# Nanobody Recognition of a YlbF Family Regulator

The target is a YlbF family regulator from the Terrabacteria group; the sequence shown may be one domain of it.

Target sequence: MSIEDYSTELIKTAKELKELAFEYKKARADYSQALNGLITLIHKASLAGDKASFDNKIPKLLETQFKDEAAMLIKQFHGSQALYKGLEEVLKAYQAHISGIQSVIKYNLSGEIAEATKHKYGGN

Starting nanobody sequence: QVQLVESGGGVVQAGGSLRLSCAASGSFLHVLKMAWYRQAPGNVRRLVAAISSASGNTNYEDSVRGRFTISRDNAENTVSLQMNSLKPEDTAIYYCNVKFLLYDPYSLEDSWGQGTQVTVSS

Predicted complex (target, then binder):
């Protein structure tokens, strides 16, 4: 496999990483939006003083006049969390793959520099 | 564990229009990217159009830009290709391609439809 082949793979992988990063940022934003919406509904439903944890307050919203909005935000909250956590793992794999390709390119280029240097200085 | 169902192909006269559709179903966490490729007889499969889920960014082959429009329905995990001003050179088998995020373990998978024939007569 040539340096050109590794360079092509690097460019392809970097482009995919950029697209994955956009997906990750959107998933994090959707999570934050849903979290803030749920906190708002907890206060509107007078559940802020309830002794239950946040996670246990969320399903109680489905028993209030806000049930339709709550159902939508709950779906977004859990869905976006699962998504950004999954994307974190894939992003780590892509970054490791890029680092691996870069190391192979660097190793091969160092060998070419060493050969060129040997010809320039090693005429003994 | 993922299925792609393509529809909308057929025979049409030059200048006509067709709309291709591809629906994704099965066990996956998220659709990241949806695309249409085409393969004419004796040629390699080439990208026609693609759309990214989060960014909504589209990418088109130069020969179809302005004539074809890719769109997606996030709720249905469906991608469509509206093909206007069709030319005989657009004759090919069109393939749906979808990139999925899977769970257990988290990974990316590319899946392909079986293909749908589009034939444009002069």
């Amino acid at each position: 496999m040539s340096i050109e082949d590794y360079s092509t793979e690097l460019i392809k992988t970097a482009k995919e990483l950029k697209e994955l990063a956009f997906e990750y940022k959107k998933a994090r934003a959707d999570y934050s939006q849903a979290l803030n919406g749920l906190i708002t509904l907890i206060h509107k439903a007078s559940l802020a003083g309830d002794k239950a944890s946040f996670d246990n307050k969320i399903p109680k919203l489905l028993e209030t006049q806000f049930k339709d909005e709550a159902a939508m935000l709950i779906k977004q909250f859990h869905g976006s969390q699962a998504l950004y956590k999954g994307l974190e793992e894939v992003l780590k794999a892509y970054q490791a793959h890029i680092s691996g390709i870069q190391s192979v390119i660097k190793y091969n280029l160092s060998g070419e520099i060493a050969e060129a240097t040997k010809h320039k200085y090693g005429g003994n | 564990q993922v299925q792609l169902v393509e529809s909308g192909g057929g025979v049409v006269q030059a200048g006509g229009s067709l709309r291709l559709s591809c629906a994704a179903s099965g066990s996956f966490l998220h659709v990241l990217k949806m695309a249409w490729y085409r393969q004419a007889p004796g040629n390699v499969r080439r990208l026609v159009a693609a759309i990214s889920s989060a960014s909504g960014n589209t990418n088109y082959e130069d020969s179809v830009r302005g004539r074809f429009t890719i769109s997606r329905d996030n709720a249905e995990n469906t991608v469509s290709l509206q093909m206007n001003s069709l030319k005989p050179e657009d004759t090919a088998i069109y393939y749906c391609n979808v990139k999925f995020l899977l769970y257990d373990p988290y990974s990316l998978e590319d899946s392909w439809g079986q293909g749908t024939q589009v034939t444009v007569s002069s």

Every structure here is a computed model of target and binder together, and every outcome is a prediction drawn from such models, not a measurement. Residues are numbered sequentially along each chain.

## 1. Y106E

The parent, meaning the best design so far, is at this point the starting nanobody. The change replaces the tyrosine at position 106, in CDR3, with glutamate. It is predicted to be damaging, so the parent stays as it was. In the parent, the ring of Y106 lies against G86 and E89 of the target. The model of the variant is too uncertain to show where E106 goes. A likely reason for the loss is charge: glutamate gives up the aromatic surface and brings a negative group towards the target's own acidic E89.

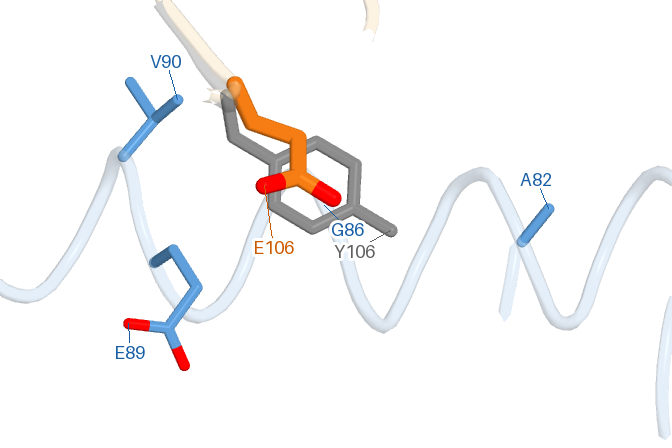
Close-up of Y106E, with the old side chain in gray, the new one in orange and target residues A82, G86, E89 and V90 in blue. These views use one predicted model apiece and draw its polar contacts as dashes; the text goes by what most predictions agree on, which may be fewer bonds.

## 2. V31I/S52W

Two changes are made together: valine to isoleucine at 31 in CDR1, and serine to tryptophan at 52 in CDR2. The pair is superior to the parent by the score and becomes the new parent. Residue 31 has no lasting contact with the target before or after. S52 only just reaches E19 of the target, whereas W52 lies against both E16 and E19. Around it, the binder's S55 and N57 now hydrogen-bond to E19, and L32 reaches L87. In exchange, K33 loses its salt bridge with E19, and L108 loses its contact with L20. The broad tryptophan ring probably helps by covering more of the target than serine can, though this step alone does not separate the two changes.

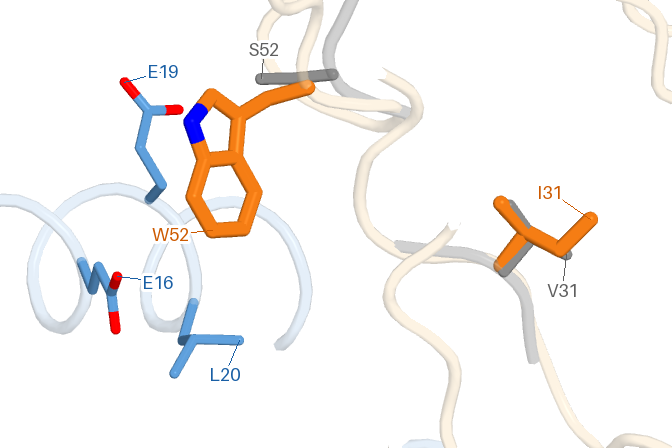
Close-up of S52W and V31I, with target residues E16, E19 and L20.

## 3. S55R

This single change puts arginine in place of serine at position 55 in CDR2. It is more likely to bind than the parent, by the model, and is carried forward. S55 hydrogen-bonds to E19 of the target and touches F22. R55 keeps the contact with F22 and forms a salt bridge with E19. Some neighboring contacts are given up, including the hydrogen bond from the binder's H30 to E23, while W52 gains a contact with E23. The natural inference is that a positive side chain suits the acidic E19 better than a small neutral one.

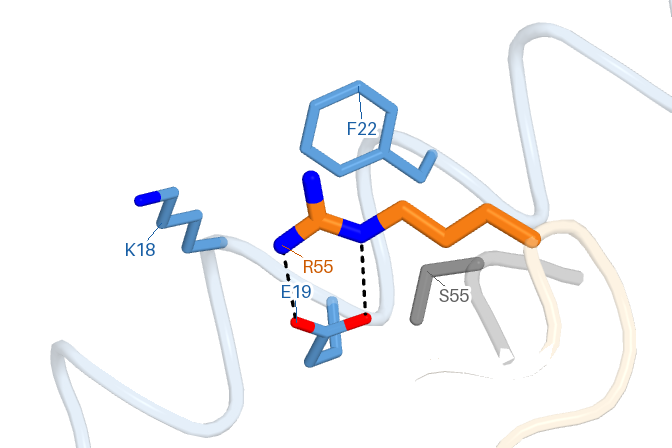
Close-up of S55R, with target residues K18, E19 and F22.

## 4. H30Y/A54S/K99L

Three changes come at once: histidine to tyrosine at 30 in CDR1, alanine to serine at 54 in CDR2, and lysine to leucine at 99 in CDR3. Together they are expected to hurt badly, and the parent is kept. In the parent, H30 rests on L83 of the target. A54 sits against E23 and K26, and its backbone hydrogen-bonds to E23. K99 comes only marginally close to E16. No reliable placement emerges for the three new side chains, so the contacts cannot say which change does the harm.

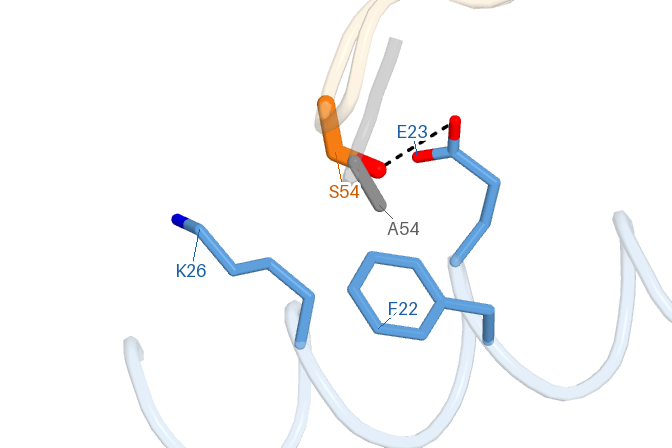
Close-up of A54S, with target residues F22, E23 and K26.

## 5. W52S

Here the tryptophan at position 52 in CDR2 goes back to serine, with nothing else altered. The variant is far inferior to the parent by the score, and W52 stays. In the parent, W52 lies across E19, L20 and E23 of the target; S52 has no steady contact there. Other contacts disappear as well: the backbone hydrogen bond from S53 to E23, the hydrogen bond from N57 to E19, and the contact of L32 with L87. A54 and L101 each pick up one contact, with F22 and L87. Because this change stands alone, the predicted loss can be assigned to the tryptophan, most likely through its large aromatic surface.

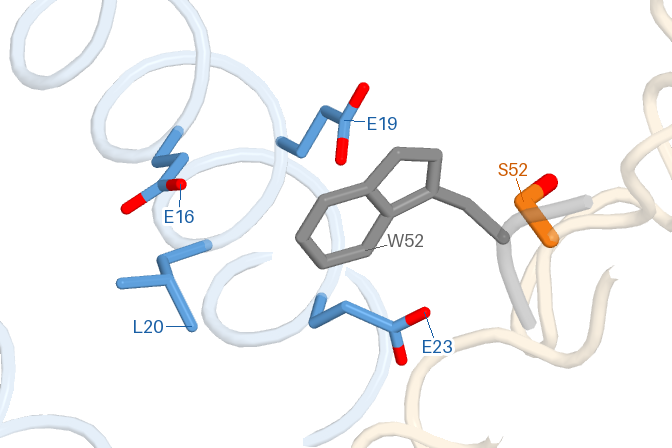
Close-up of W52S, with target residues E16, E19, L20 and E23.

## 6. S53Y/L108I

Serine becomes tyrosine at 53 in CDR2, and leucine becomes isoleucine at 108 in CDR3. The pair is less likely to bind than the parent, by the model, and is not carried forward. Yet the contacts look no poorer. Y53 keeps the backbone hydrogen bond to E23 of the target and adds contacts with E23 and K26. I108 keeps V90 and Y94 and adds L20. Nothing in these contacts explains the decline, and the two changes cannot be told apart.

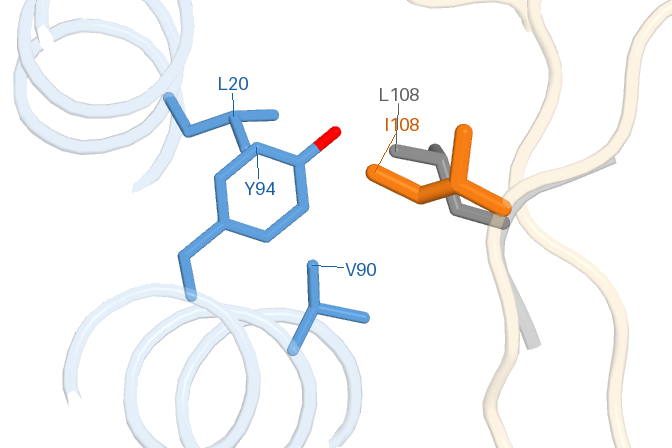
Close-up of L108I, with target residues L20, V90 and Y94.

## 7. L32K/S53E

This step places lysine at 32 in CDR1, where the parent has leucine, and glutamate at 53 in CDR2, where it has serine. The combination is predicted to be severely damaging, and the parent remains. L32 touches E23 and L87 of the target, and the backbone of S53 hydrogen-bonds to E23. Neither new side chain can be placed with confidence. One plausible cause is that E53 brings a negative charge close to the acidic E23, but the share of each change is unknown.

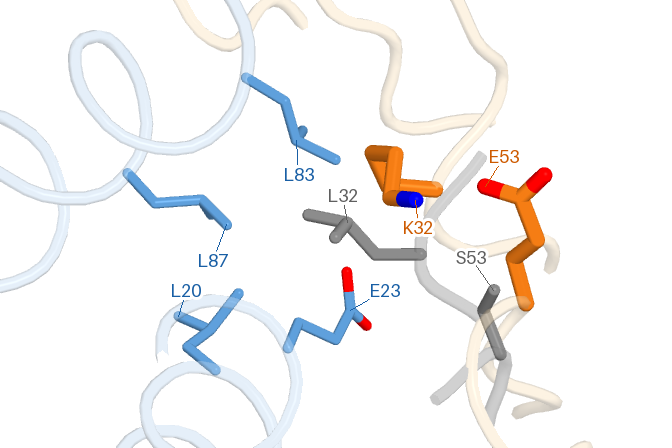
Close-up of L32K and S53E, with target residues L20, E23, L83 and L87.

## 8. H30Y/R55H/N57Y

Three positions change: histidine to tyrosine at 30 in CDR1, and arginine to histidine at 55 and asparagine to tyrosine at 57, both in CDR2. By the score the result is much inferior, so the parent stands. Y30 still rests on L83 of the target, just as H30 does. H55 keeps F22 but not the salt bridge with E19. Y57 has no steady contact, whereas N57 hydrogen-bonds to E19. W52 also loses its contact with L20. The weakened hold on E19 probably contributes, though the step does not say which change matters most.

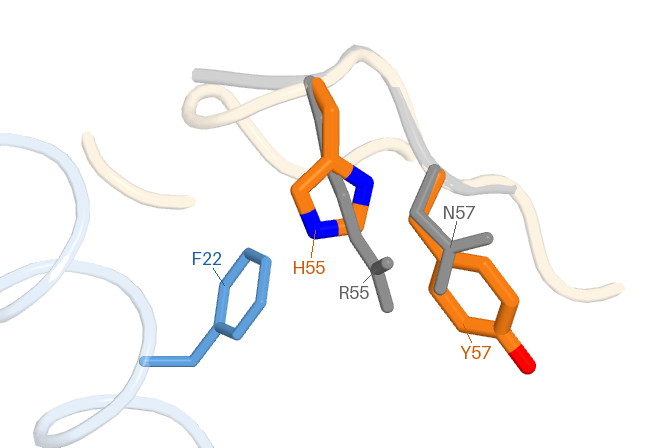
Close-up of R55H and N57Y, with the old binder laid onto the new pose and target residue F22 drawn.

## 9. L29V/R55Y/L101Y

Leucine becomes valine at 29 in CDR1, arginine becomes tyrosine at 55 in CDR2, and leucine becomes tyrosine at 101 in CDR3. The trio is expected to hurt greatly, and the parent is retained. The binder shifts on the target. Y55 gathers many contacts, among them E23, K26, A27, D30 and L83, with side-chain hydrogen bonds to D30 and to the backbone of A27. It no longer has the salt bridge with E19. V29 loses A82, and Y101 touches V90 instead of G86. A longer list of contacts at one position evidently does not rescue the design, perhaps because the arginine's charge pairing is gone.

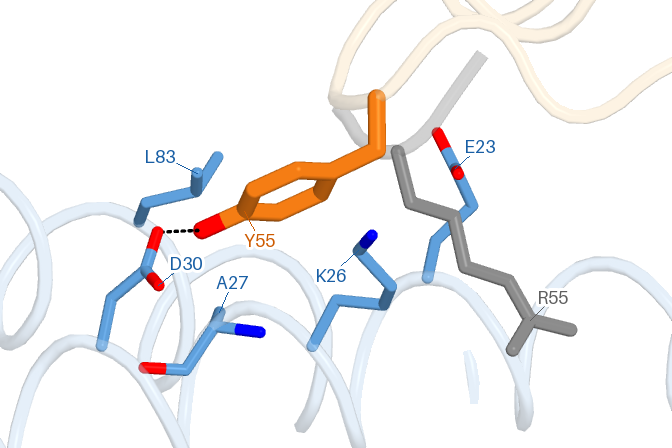
Close-up of R55Y, with the old binder laid onto the new pose and target residues E23, K26, A27, D30 and L83.

## 10. L29V/N57A/L102A

Valine again replaces leucine at 29 in CDR1, now alongside asparagine to alanine at 57 in CDR2 and leucine to alanine at 102 in CDR3. This combination is predicted to be advantageous and becomes the new parent. V29 touches both A82 and L83 of the target, where L29 touches only A82. The binder's L101 also reaches L83. A57 gives up the hydrogen bond to E19 and just grazes that residue, while position 102 has no steady contact either way. Added nonpolar contact around L83 may outweigh the lost hydrogen bond, but the three changes are not separated.

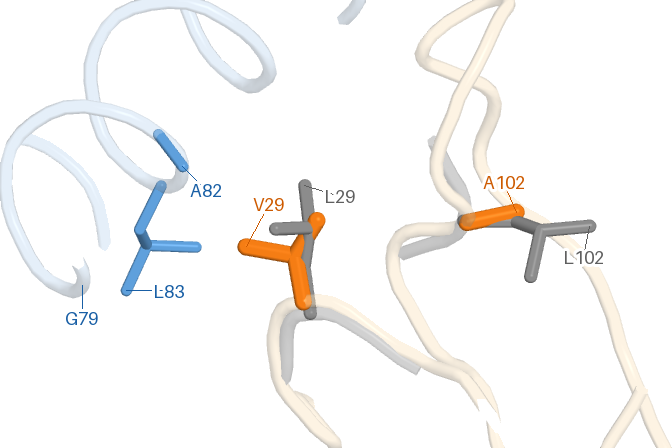
Close-up of L29V and L102A, with target residues G79, A82 and L83.

## 11. A54D/L101Y

Alanine becomes aspartate at 54 in CDR2, and leucine becomes tyrosine at 101 in CDR3. The pair is far less likely to bind, by the model, and the parent is unchanged. The binder takes up a different pose. A54, which lies against E23 and K26 with a backbone hydrogen bond to E23, gives way to D54 in a salt bridge with the target's K25. The side chain of Y101 hydrogen-bonds to the backbone of E23 and keeps L83, but G86 is lost. An acidic residue beside E23 is a probable source of strain in the original pose, though Y101 may share the blame.

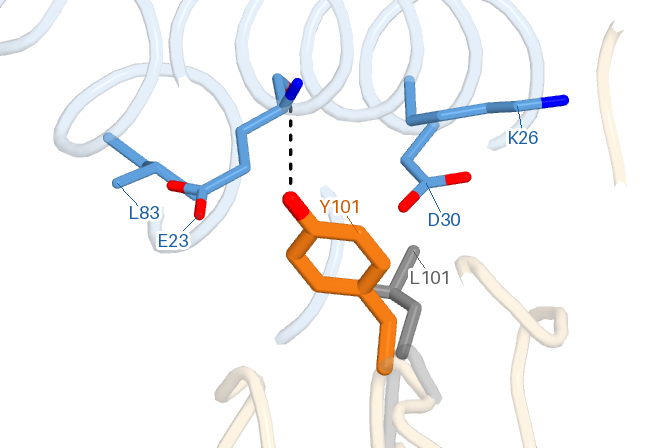
Close-up of L101Y, with the old binder laid onto the new pose and target residues E23, K26, D30 and L83.

## 12. F100L

One change, phenylalanine to leucine at position 100 in CDR3, is predicted to be tolerated, with no real difference from the parent, which is kept. Neither F100 nor L100 has a steady contact with the target. That fits the flat outcome: one nonpolar side chain replaces another away from the interface.

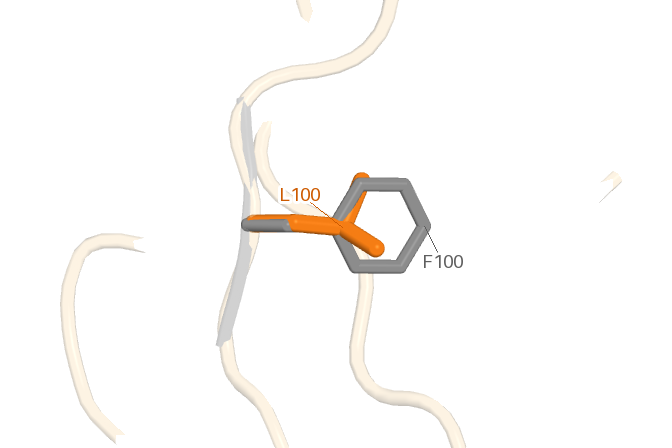
Close-up of F100L, where no target residue is near enough to be drawn.

## 13. K99T/F100L/P105G

Three CDR3 changes are combined: lysine to threonine at 99, phenylalanine to leucine at 100, and proline to glycine at 105. By the score they roughly equal the parent, and none is carried forward. K99 is only loosely near E16 of the target, and T99 has no steady contact. Position 100 stays clear of the target, and G105 merely skims G86. Y106 gains a contact with E89. With so little contact at stake, a neutral result is unsurprising.

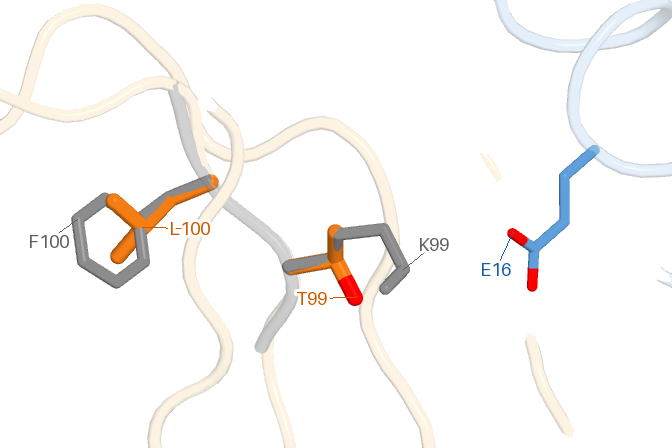
Close-up of K99T and F100L, with target residue E16.

## 14. D104G/D110Q

Two aspartates in CDR3 are replaced, by glycine at 104 and by glutamine at 110. The model predicts essentially no change in binding, and the parent stays. Neither position has a steady contact with the target before or after. K99 now forms a salt bridge with E16, yet this brings no visible benefit, which suggests that the pairing adds little here.

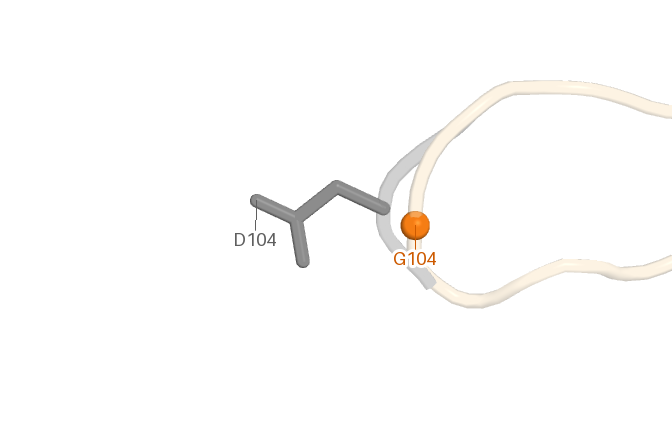
Close-up of D104G, where no target residue is near enough to be drawn.

## 15. S53L/K99E

Serine becomes leucine at 53 in CDR2, and lysine becomes glutamate at 99 in CDR3. Together they are predicted to be highly damaging, and the parent is kept. The backbone of S53 hydrogen-bonds to E23 of the target, and K99 lies loosely near E16. The variant's side chains cannot be placed reliably. E99 would bring a negative charge towards the acidic E16, a possible cause, but S53L could matter as much.

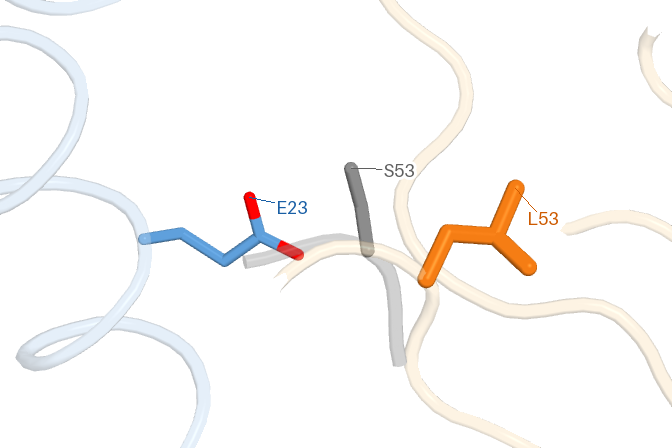
Close-up of S53L, with target residue E23.

## The final design

The best design is the one reached in step 10. It carries L29V, V31I, S52W, S55R, N57A and L102A, and is predicted to be far superior to the starting nanobody.

Final nanobody sequence: QVQLVESGGGVVQAGGSLRLSCAASGSFVHILKMAWYRQAPGNVRRLVAAIWSARGATNYEDSVRGRFTISRDNAENTVSLQMNSLKPEDTAIYYCNVKFLAYDPYSLEDSWGQGTQVTVSS

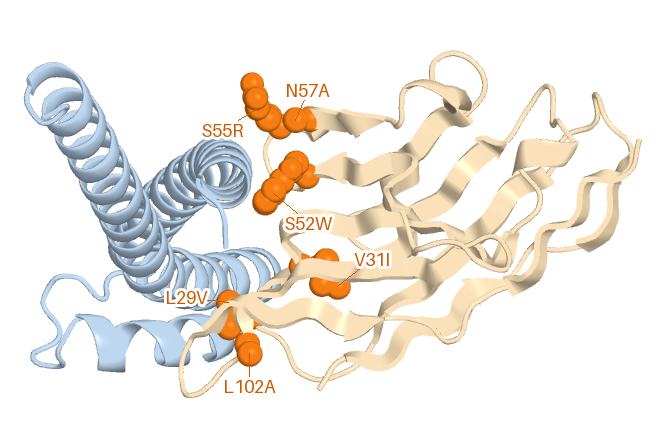
The whole final complex, with the target in pale blue, the binder in pale orange and the side chains that differ from the start as orange spheres.

## What this target wants from a binder

The predictions favor a binder that joins a broad aromatic surface and a positive charge to the target's helical face around E19, L20 and E23. Position 52 gives the clearest lesson: tryptophan is favored, and returning it to serine alone costs a great deal. Position 55 favors arginine, which pairs with E19 despite having K18 nearby. Histidine and tyrosine both lose that pairing, and both appear in failing combinations.

Nonpolar side chains suit positions 29, 32, 101 and 108, which meet A82, L83, G86, L87, V90 and their neighbors. Valine at 29 belongs to both a failing and a successful combination, so its own effect is open. Tyrosine at 101 appears only in steps that fail badly, never alone. Y106 is worth keeping, at least over glutamate.

Positions 53 and 54 place their backbones against E23. The small S53 and A54 remain the safest choices, since every replacement tried there belongs to a losing combination. H30 is likewise best left alone on present evidence.

The main thing to avoid is added negative charge facing E16, E23 and E89. Glutamate at 106 is predicted to hurt by itself, and acidic residues at 53, 54 and 99 all occur in steps that fail badly. Positions 100, 104, 105 and 110, away from the main contacts, tolerate the changes tried and offer freedom rather than gain.